# Mutating a minibinder against an RsiG-like domain

The binder covered a largely helical surface on an RsiG-like domain-containing protein from an Actinomycetes bacterium. Leucines, valines and a phenylalanine made much of this surface greasy, with charged residues and loops around it. All structures and binding effects described here were computed, not measured.

Target sequence: MPAPDGEAMTGVARFSRTRQVLEPAFLEGISDLSLEEVRRRRAMALAEREFLSFLRRLVQVRRDALTAESQRRATGSAPPPLLEELQRVLSQGPPRARVRGEAVRVVLPAEDVEEAERRADEMVGRLIVDDPRALEDEHLAEAIEVLARGEREVSGDRSAVMRVHDSLQDELKHRYREDPSRALS

Starting minibinder: MAEELIELIRRFNPRAMDPRLVPVSLEALRLLRAASGGASPELDRAIDEAVAALSRRYEEVQREEREARQ

Predicted complex (target, then binder):
Amino acid sequence: MPAPDGEAMTGVARFSRTRQVLEPAFLEGISDLSLEEVRRRRAMALAEREFLSFLRRLVQVRRDALTAESQRRATGSAPPPLLEELQRVLSQGPPRARVRGEAVRVVLPAEDVEEAERRADEMVGRLIVDDPRALEDEHLAEAIEVLARGEREVSGDRSAVMRVHDSLQDELKHRYREDPSRALS
Amino acid sequence: MAEELIELIRRFNPRAMDPRLVPVSLEALRLLRAASGGASPELDRAIDEAVAALSRRYEEVQREEREARQ
């Protein structure tokens, strides 16, 4: 009985989606996969891309908050912290039109939000971002740099996931051109 | 400066916002609340009101999605 494998899969499954989507095996033999399997893998890549987009924004918001404190120390006064970020986020327009054939979630699942918050906390903890005035200059600068590195890593992962999604999407478009009845749902 | 933020926060419409942006908006507001440090009670109230409105909106959207799947 493979109970040890099952337990390992449970513990790894939540953060391993990025790893699973990015492994070369995810795209190997794509032309031999069933249509259903190609659709399933595309949905997984899309979900991962949306998760990484959220995580990137969360890290950027935290970085901007710490940067505002750094600017306050340098100038003796602070620009409004996060003003431009709040303007961007709060003034976003109506939802985009749906793309036919894709399931686009209105909101991230709660478990994805929780996972993103956990990963951001591992970069720079919530207690630090909530009270940056308690940090000495060197530690504040380091926290900003940690978030900057994390943001670059998330952006790289998101770009790689996007390429995987695009490969799966191209395969689906190829199959639909050859037999349009396959796009019935 | 605080006045600009208060006006921005009080003018937005949570029901017009793309619901996918609510969690990051809540994080931004939470961090702004912490950065205020109590220095502007009017700003703090505006933030608290916005957080409450966004949280309610998000719960409604999540409920509606669950009901639509049944």
């Amino acid at each position: 009985m493979p109970a040890p494998d099952g337990e390992a899969m449970t513990g790894v499954a939540r953060f391993s989606r990025t790893r699973q989507v990015l492994e070369p095996a995810f795209l190997e033999g794509i032309s031999d996969l069933s249509l259903e399997e190609v659709r399933r893998r595309r949905a997984m890549a899309l979900a991962e891309r949306e998760f990484l987009s959220f995580l990137r924004r969360l890290v950027q918001v935290r970085r901007d908050a710490l940067t505002a404190e750094s600017q306050r120390r340098a100038t003796g006064s602070a620009p409004p912290p996060l003003l431009e970020e709040l303007q961007r986020v709060l003034s976003q327009g109506p939802p985009r039109a749906r793309v036919r054939g894709e399931a686009v979630r209105v909101v991230l699942p709660a478990e994805d939000v929780e996972e993103a918050e956990r990963r951001a906390d591992e970069m720079v903890g919530r207690l630090i971002v909530d009270d940056p005035r308690a940090l000495e200059d060197e530690h504040l600068a380091e926290a900003i740099e940690v978030l900057a590195r994390g943001e670059r890593e998330v952006s790289g992962d998101r770009s790689a996931v996007m390429r995987v999604h695009d490969s799966l999407q191209d395969e689906l478009k190829h199959r639909y051109r050859e037999d349009p009845s396959r796009a019935l749902s | 400066m605080a006045e600009e933020l208060i006006e921005l926060i009080r003018r937005f419409n949570p029901r017009a916002m793309d619901p996918r942006l609510v969690p990051v908006s809540l994080e931004a507001l939470r961090l702004l609340r912490a950065a205020s440090g109590g220095a502007s009670p009017e700003l703090d109230r505006a933030i608290d009101e916005a957080v409450a409105a966004l949280s309610r909106r998000y719960e409604e959207v999540q409920r509606e999605e669950r009901e639509a799947r049944q």

The 70-residue binder had three helices. The first lay against the target's Leu83, Leu86 and Gln87. The second ran across target residues Phe54, Leu58 and Val61, with a salt bridge from the binder's Glu27 to the target's Arg62. The third met the target loop around Val107. Each mutant was made from, and compared with, the best design so far.

## A16T+L32E

With A16T+L32E, predicted affinity increased greatly. Binder position 16, in a loop, only grazed the target's Gln92 as either alanine or threonine. In the second helix, Leu32 had rested on the target's Pro81, whereas Glu32 also reached Pro80 and Leu82 and hydrogen-bonded to the Leu82 backbone.

Leu82 lies near the start of a helix, where exposed backbone amides suit a carboxylate. That is a plausible source of the gain, but neither mutation was tested alone, and contacts shifted elsewhere too. Both were carried forward.

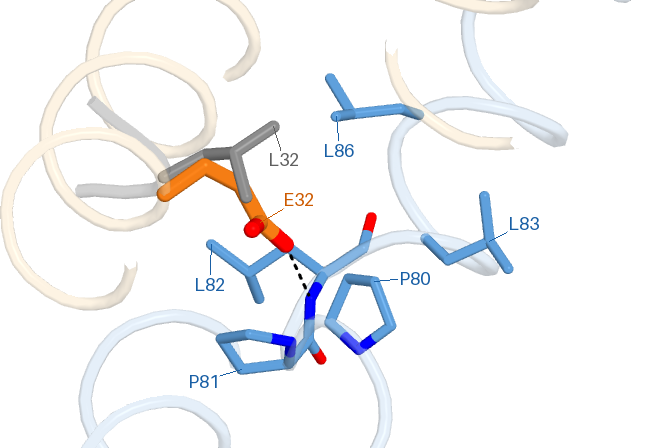
L32E beside target residues Pro80, Pro81, Leu82, Leu83 and Leu86, with the old side chain gray, the new one orange and the target's residues blue. Throughout, dashed lines are the polar contacts of just the one model drawn; only those that persist from model to model count as bonds in the text.

## L31Q

L31Q was predicted to be strongly deleterious. From the binder's second helix, Leu31 had nestled among the target's Val61, Arg62, Ala65, Leu82 and Val129. Glutamine kept only Ala65 and Leu82. Although similar in size to leucine, it ends in a polar amide, which this mostly nonpolar pocket probably could not satisfy. Leucine stayed.

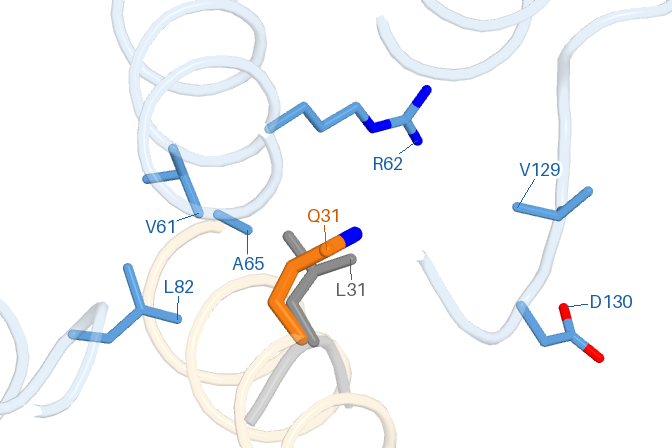
L31Q among target residues Val61, Arg62, Ala65, Leu82, Val129 and Asp130.

## V24I

The V24I mutant was expected to be a stronger binder. Val24, in the second helix, had leaned on the target's Arg57 alone, while isoleucine also reached Phe54, Leu58 and Val61. The extra carbon seems to have filled a hydrophobic gap while preserving valine's branched shape. This mutant became the best design so far.

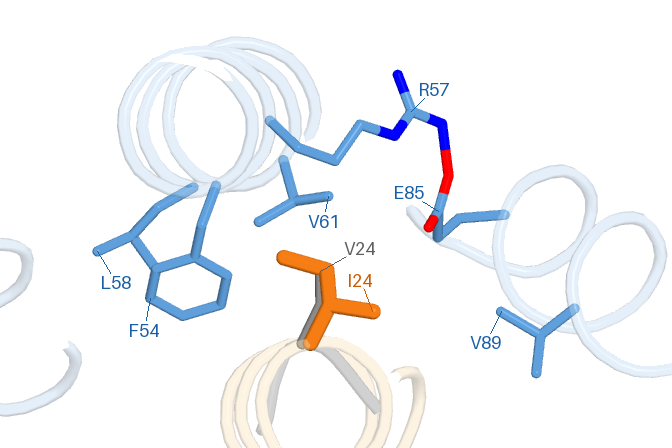
V24I with target residues Phe54, Arg57, Leu58, Val61, Glu85 and Val89.

## L29D

Predicted affinity fell sharply with L29D. Leu29, in the binder's second helix, had lain against the target's Leu86. The mutant could not be placed on the target with confidence, so its contacts were unknown. A likely cause was the cost of stripping water from a charged aspartate beside a leucine. The mutation was discarded.

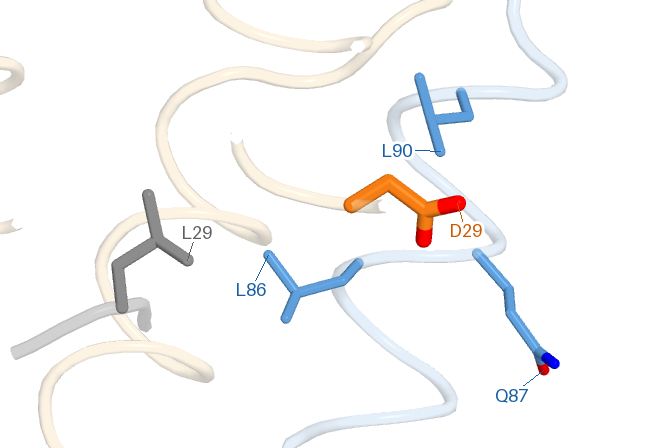
L29D, overlaid on the earlier design's pose, near target residues Leu86, Gln87 and Leu90.

## S25V

S25V was predicted to be neutral. Ser25, in the second helix, had only brushed the target's Val89, and valine made firmer contact there. However, the binder's Phe12 lost Val89, Ile24 lost the target's Val61, and Leu29 lost the target's Leu86. Gains and losses may have cancelled out, and serine was retained.

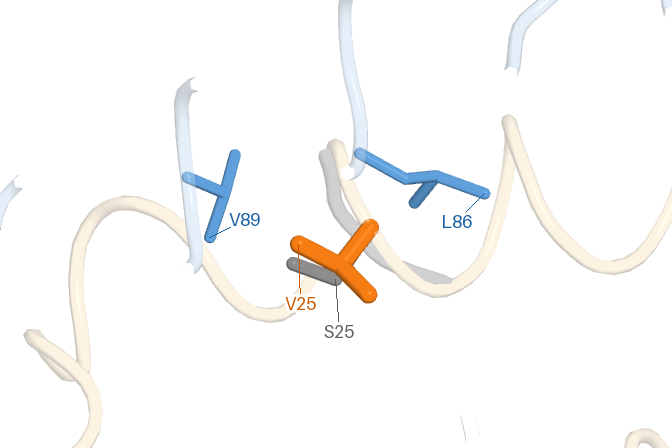
S25V next to target residues Leu86 and Val89.

## L5E+L31V

The L5E+L31V pair was computed to be highly unfavorable. Position 5, in the binder's first helix, touched the target's Pro80 both before and after. Val31 held on to the target's Val61, Ala65 and Leu82 but fell short of Arg62 and Val129. The shorter side chain may have underfilled that pocket, and Glu5 brought a charge to a nonpolar patch. Their effects could not be separated, and neither was kept.

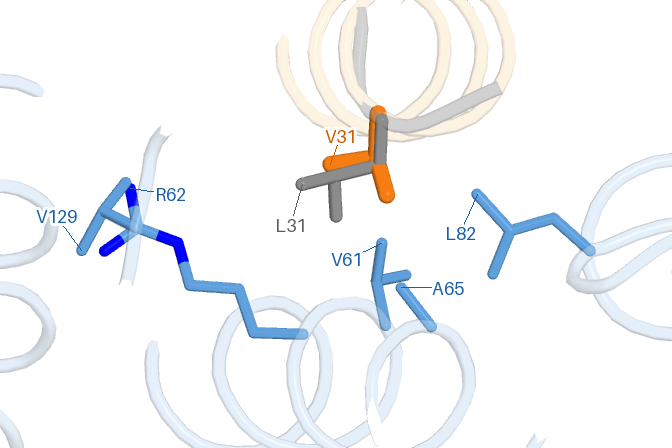
L31V among target residues Val61, Arg62, Ala65, Leu82 and Val129.

## L31A

L31A lowered predicted affinity. Where the binder's Leu31 had filled the pocket, alanine scarcely reached the target's Val61, Ala65 and Leu82. The penalty was milder than for glutamine, suggesting that leaving this space empty cost less than putting a polar group into it. Leucine again remained.

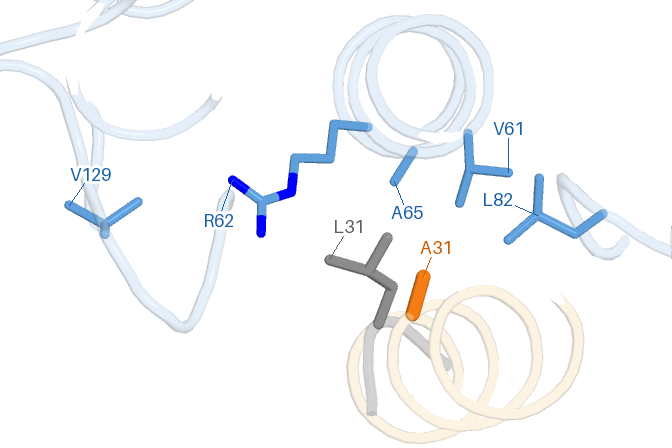
L31A with target residues Val61, Arg62, Ala65, Leu82 and Val129.

## R11F

R11F was predicted to be harmless but brought no benefit. Arg11, in the binder's first helix, had rested on the target's Leu90, while phenylalanine found no stable partner. The neighboring Phe12 also lost the target's Leu86 and Val89, though new contacts appeared elsewhere. The Arg11 contact seemed dispensable, but the mutation was not adopted.

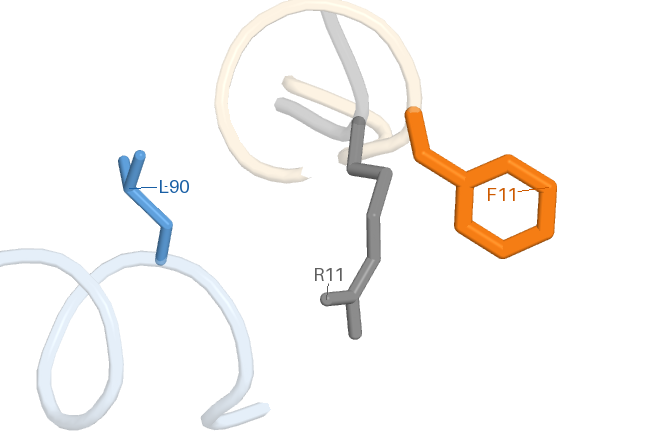
R11F near the target's Leu90.

## E4D

Predicted affinity was essentially unchanged by E4D. Glu4, in the first helix, had only skimmed the target's Leu83 and Gln87, and the shorter aspartate made no lasting contact. With the charge preserved at the edge of the interface, there was probably little to lose. Glutamate stayed.

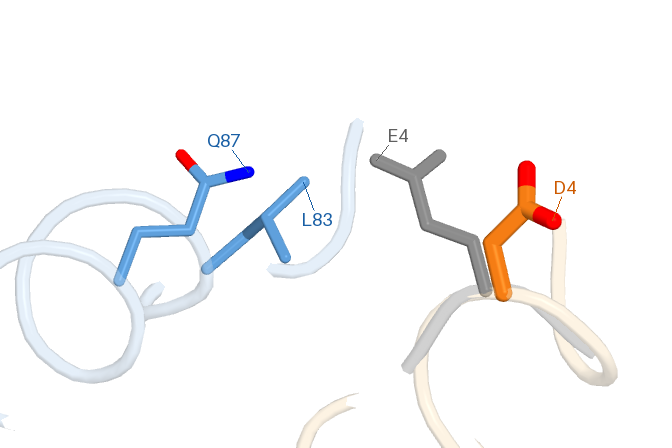
E4D near target residues Leu83 and Gln87.

## A28D

The A28D mutant was expected to be a much weaker binder. Ala28, in the second helix, had fitted against the target's Leu82 and Leu86, and with aspartate no reliable bound arrangement emerged. A larger, charged side chain probably could not be accommodated against those leucines, and the target's nearby Glu85 may have repelled it. Alanine was kept.

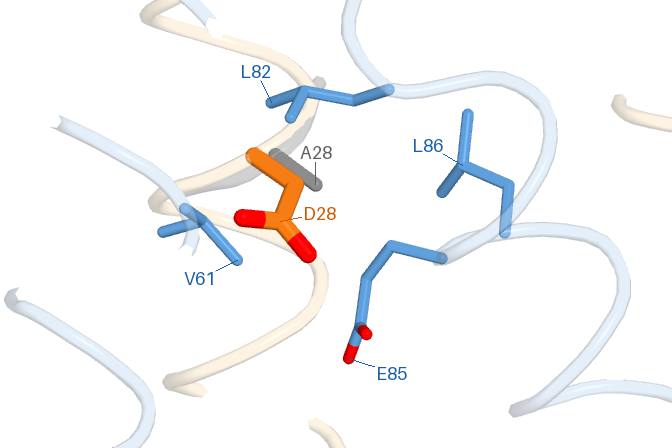
A28D, overlaid on the earlier design's pose, with target residues Val61, Leu82, Glu85 and Leu86.

## M1I+I24E

M1I+I24E was predicted to be very harmful. At the binder's N-terminus, methionine and isoleucine both touched the target's Pro80. Glu24 formed a salt bridge with the target's Arg57, but gave up Phe54, Leu58 and Val61 and came close to the like-charged Glu85. The salt bridge likely failed to repay the lost hydrophobic packing, although a contribution from M1I could not be excluded. Both were dropped.

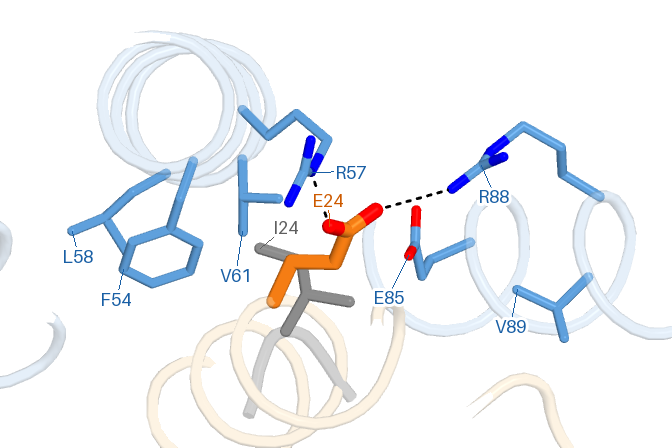
I24E with target residues Phe54, Arg57, Leu58, Val61, Glu85, Arg88 and Val89.

## R20Y

R20Y was computed to be unfavorable. Arg20, early in the second helix, had lain along the target's Val106 and Val107. Tyrosine kept Val106, added a hydrogen bond between their backbones and reached Phe54, but let go of Val107. Elsewhere, the binder's Phe12 and Ile24 lost the target's Val89 and Val61, respectively. The rigid ring may have nudged the binder out of position, though the contacts did not settle the cause. Arginine remained.

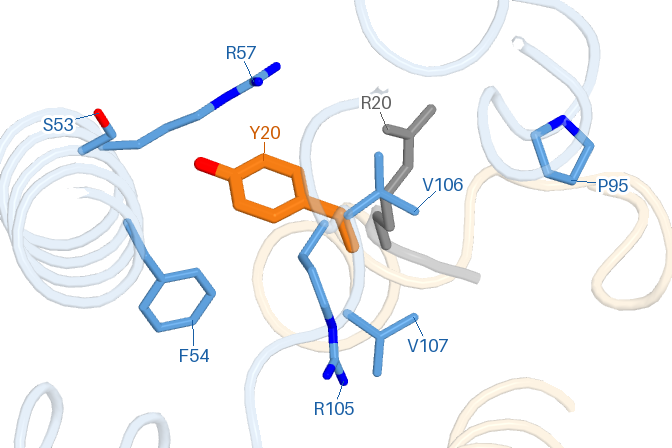
R20Y with target residues Ser53, Phe54, Arg57, Pro95, Arg105, Val106 and Val107.

## L29F

Predicted affinity rose with L29F. The binder's Leu29 had touched only the target's Leu86, whereas phenylalanine spanned Leu82 and Leu86. The binder's Leu5 also gained the target's Leu82 and Leu83, although some other contacts loosened. Together with the aspartate result, this suggested that position 29 needed a hydrophobic side chain and had room for a broad one. L29F joined the best design so far.

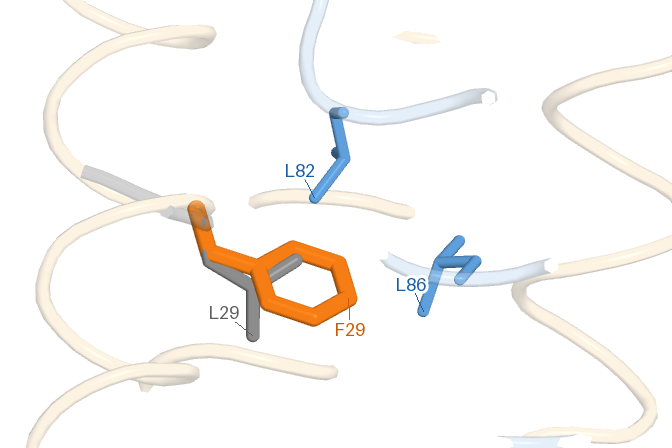
L29F against target residues Leu82 and Leu86.

## L5W

L5W was predicted to be deleterious. Leu5, in the first helix, had by now settled against the target's Pro80, Leu82 and Leu83, and tryptophan retained only Leu83. The binder's Met1 also lost Pro80, while its Glu4 and Leu8 lost Leu83. The bulky ring probably fitted poorly and pushed this end of the helix away. Leucine was retained.

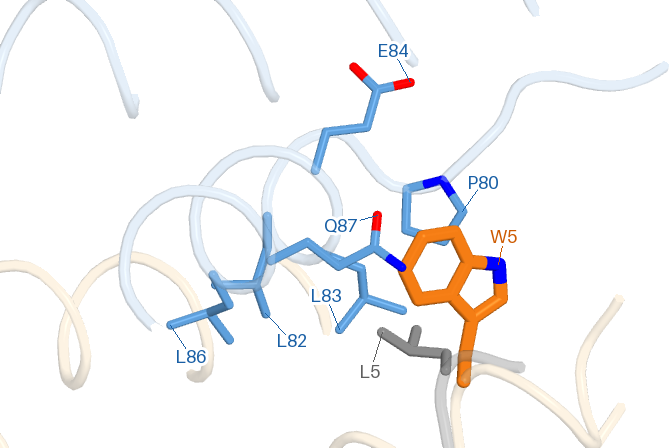
L5W with target residues Pro80, Leu82, Leu83, Glu84, Leu86 and Gln87.

## A34D

The A34D mutant was expected to bind about as well as the best design so far. Ala34, late in the second helix, had lightly touched the target from Asp130 to Arg133, and aspartate settled against Asp130. Water at this rim of the interface may have screened the like charges. The mutation was not carried forward.

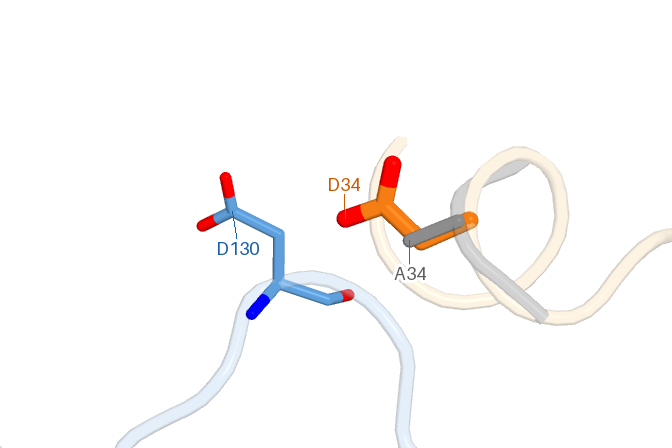
A34D beside the target's Asp130.

## I24M+Q62F

With I24M+Q62F, predicted affinity decreased steeply. The binder's Ile24 had covered the target's Phe54, Arg57, Leu58 and Val61. Its Gln62, in the third helix, had hydrogen-bonded to the backbone of the target's Leu108 and Ala110. No trustworthy complex was obtained for the mutant. Phenylalanine's side chain cannot form those bonds, and flexible methionine may have fitted less snugly than isoleucine, so either could have been responsible. Neither was kept.

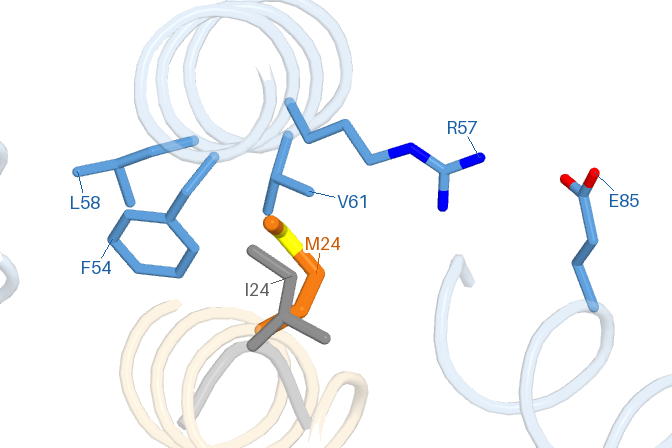
I24M with target residues Phe54, Arg57, Leu58, Val61 and Glu85.

## V61I

V61I was computed to be neutral. The binder's Val61, in the third helix, sat against the target's Val107, and isoleucine did the same. Unlike at position 24, the extra carbon found no new partner, which probably explains the lack of effect. Valine stayed.

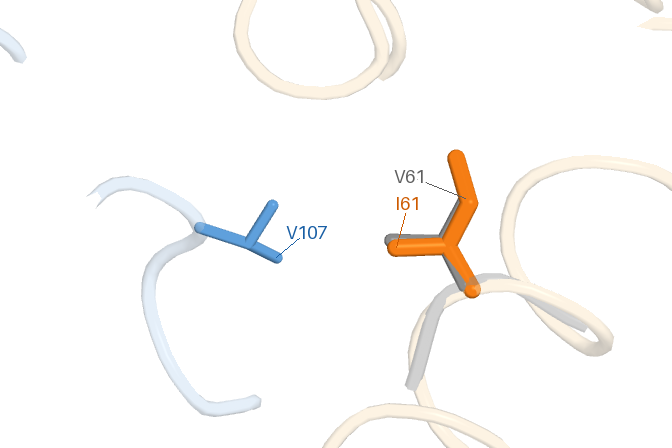
V61I next to the target's Val107.

## The resulting design

The best design overall carried A16T+V24I+L29F+L32E. It was expected to be a much stronger binder than the starting design, and its interface was modelled with confidence.

Final minibinder: MAEELIELIRRFNPRTMDPRLVPISLEAFRLERAASGGASPELDRAIDEAVAALSRRYEEVQREEREARQ

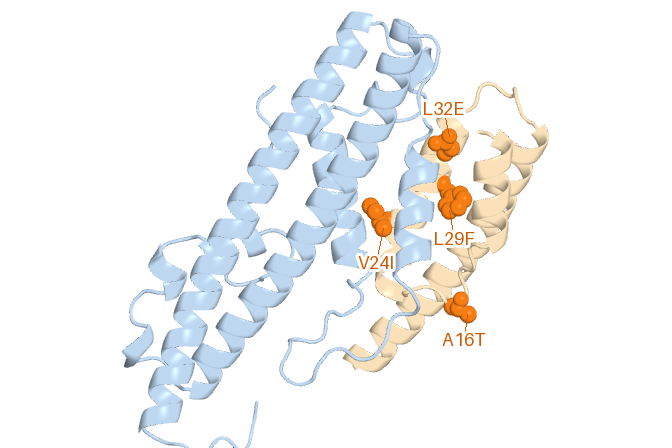
The final complex, with the target pale blue, the binder pale orange and the side chains that differ from the start as orange spheres.

## What this target wants from a binder

The predictions favored well-fitted hydrophobic side chains along the binder's second helix. These were isoleucine at 24 against the target's Phe54, Leu58 and Val61, phenylalanine at 29 across Leu82 and Leu86, and leucine at 31 beside Val61, Arg62 and Ala65. Alanine suited position 28. In the first helix, leucine at 5 was preferred to tryptophan for covering the target's Pro80, Leu82 and Leu83.

Polar residues fitted around this core. The binder's Glu27 paired with the target's Arg62, its Gln62 bonded to the target's backbone, and its Arg20 was preferred to tyrosine along the Val106 loop. Glu32 was favored together with Thr16, although its backbone hydrogen bond was absent from the final model. The mutations tried at binder positions 4, 11, 25, 34 and 61 made little predicted difference.

The predictions argued against acidic residues at binder positions 28 and 29, and probably 24, against a polar or smaller side chain at 31, and against excess bulk at 5.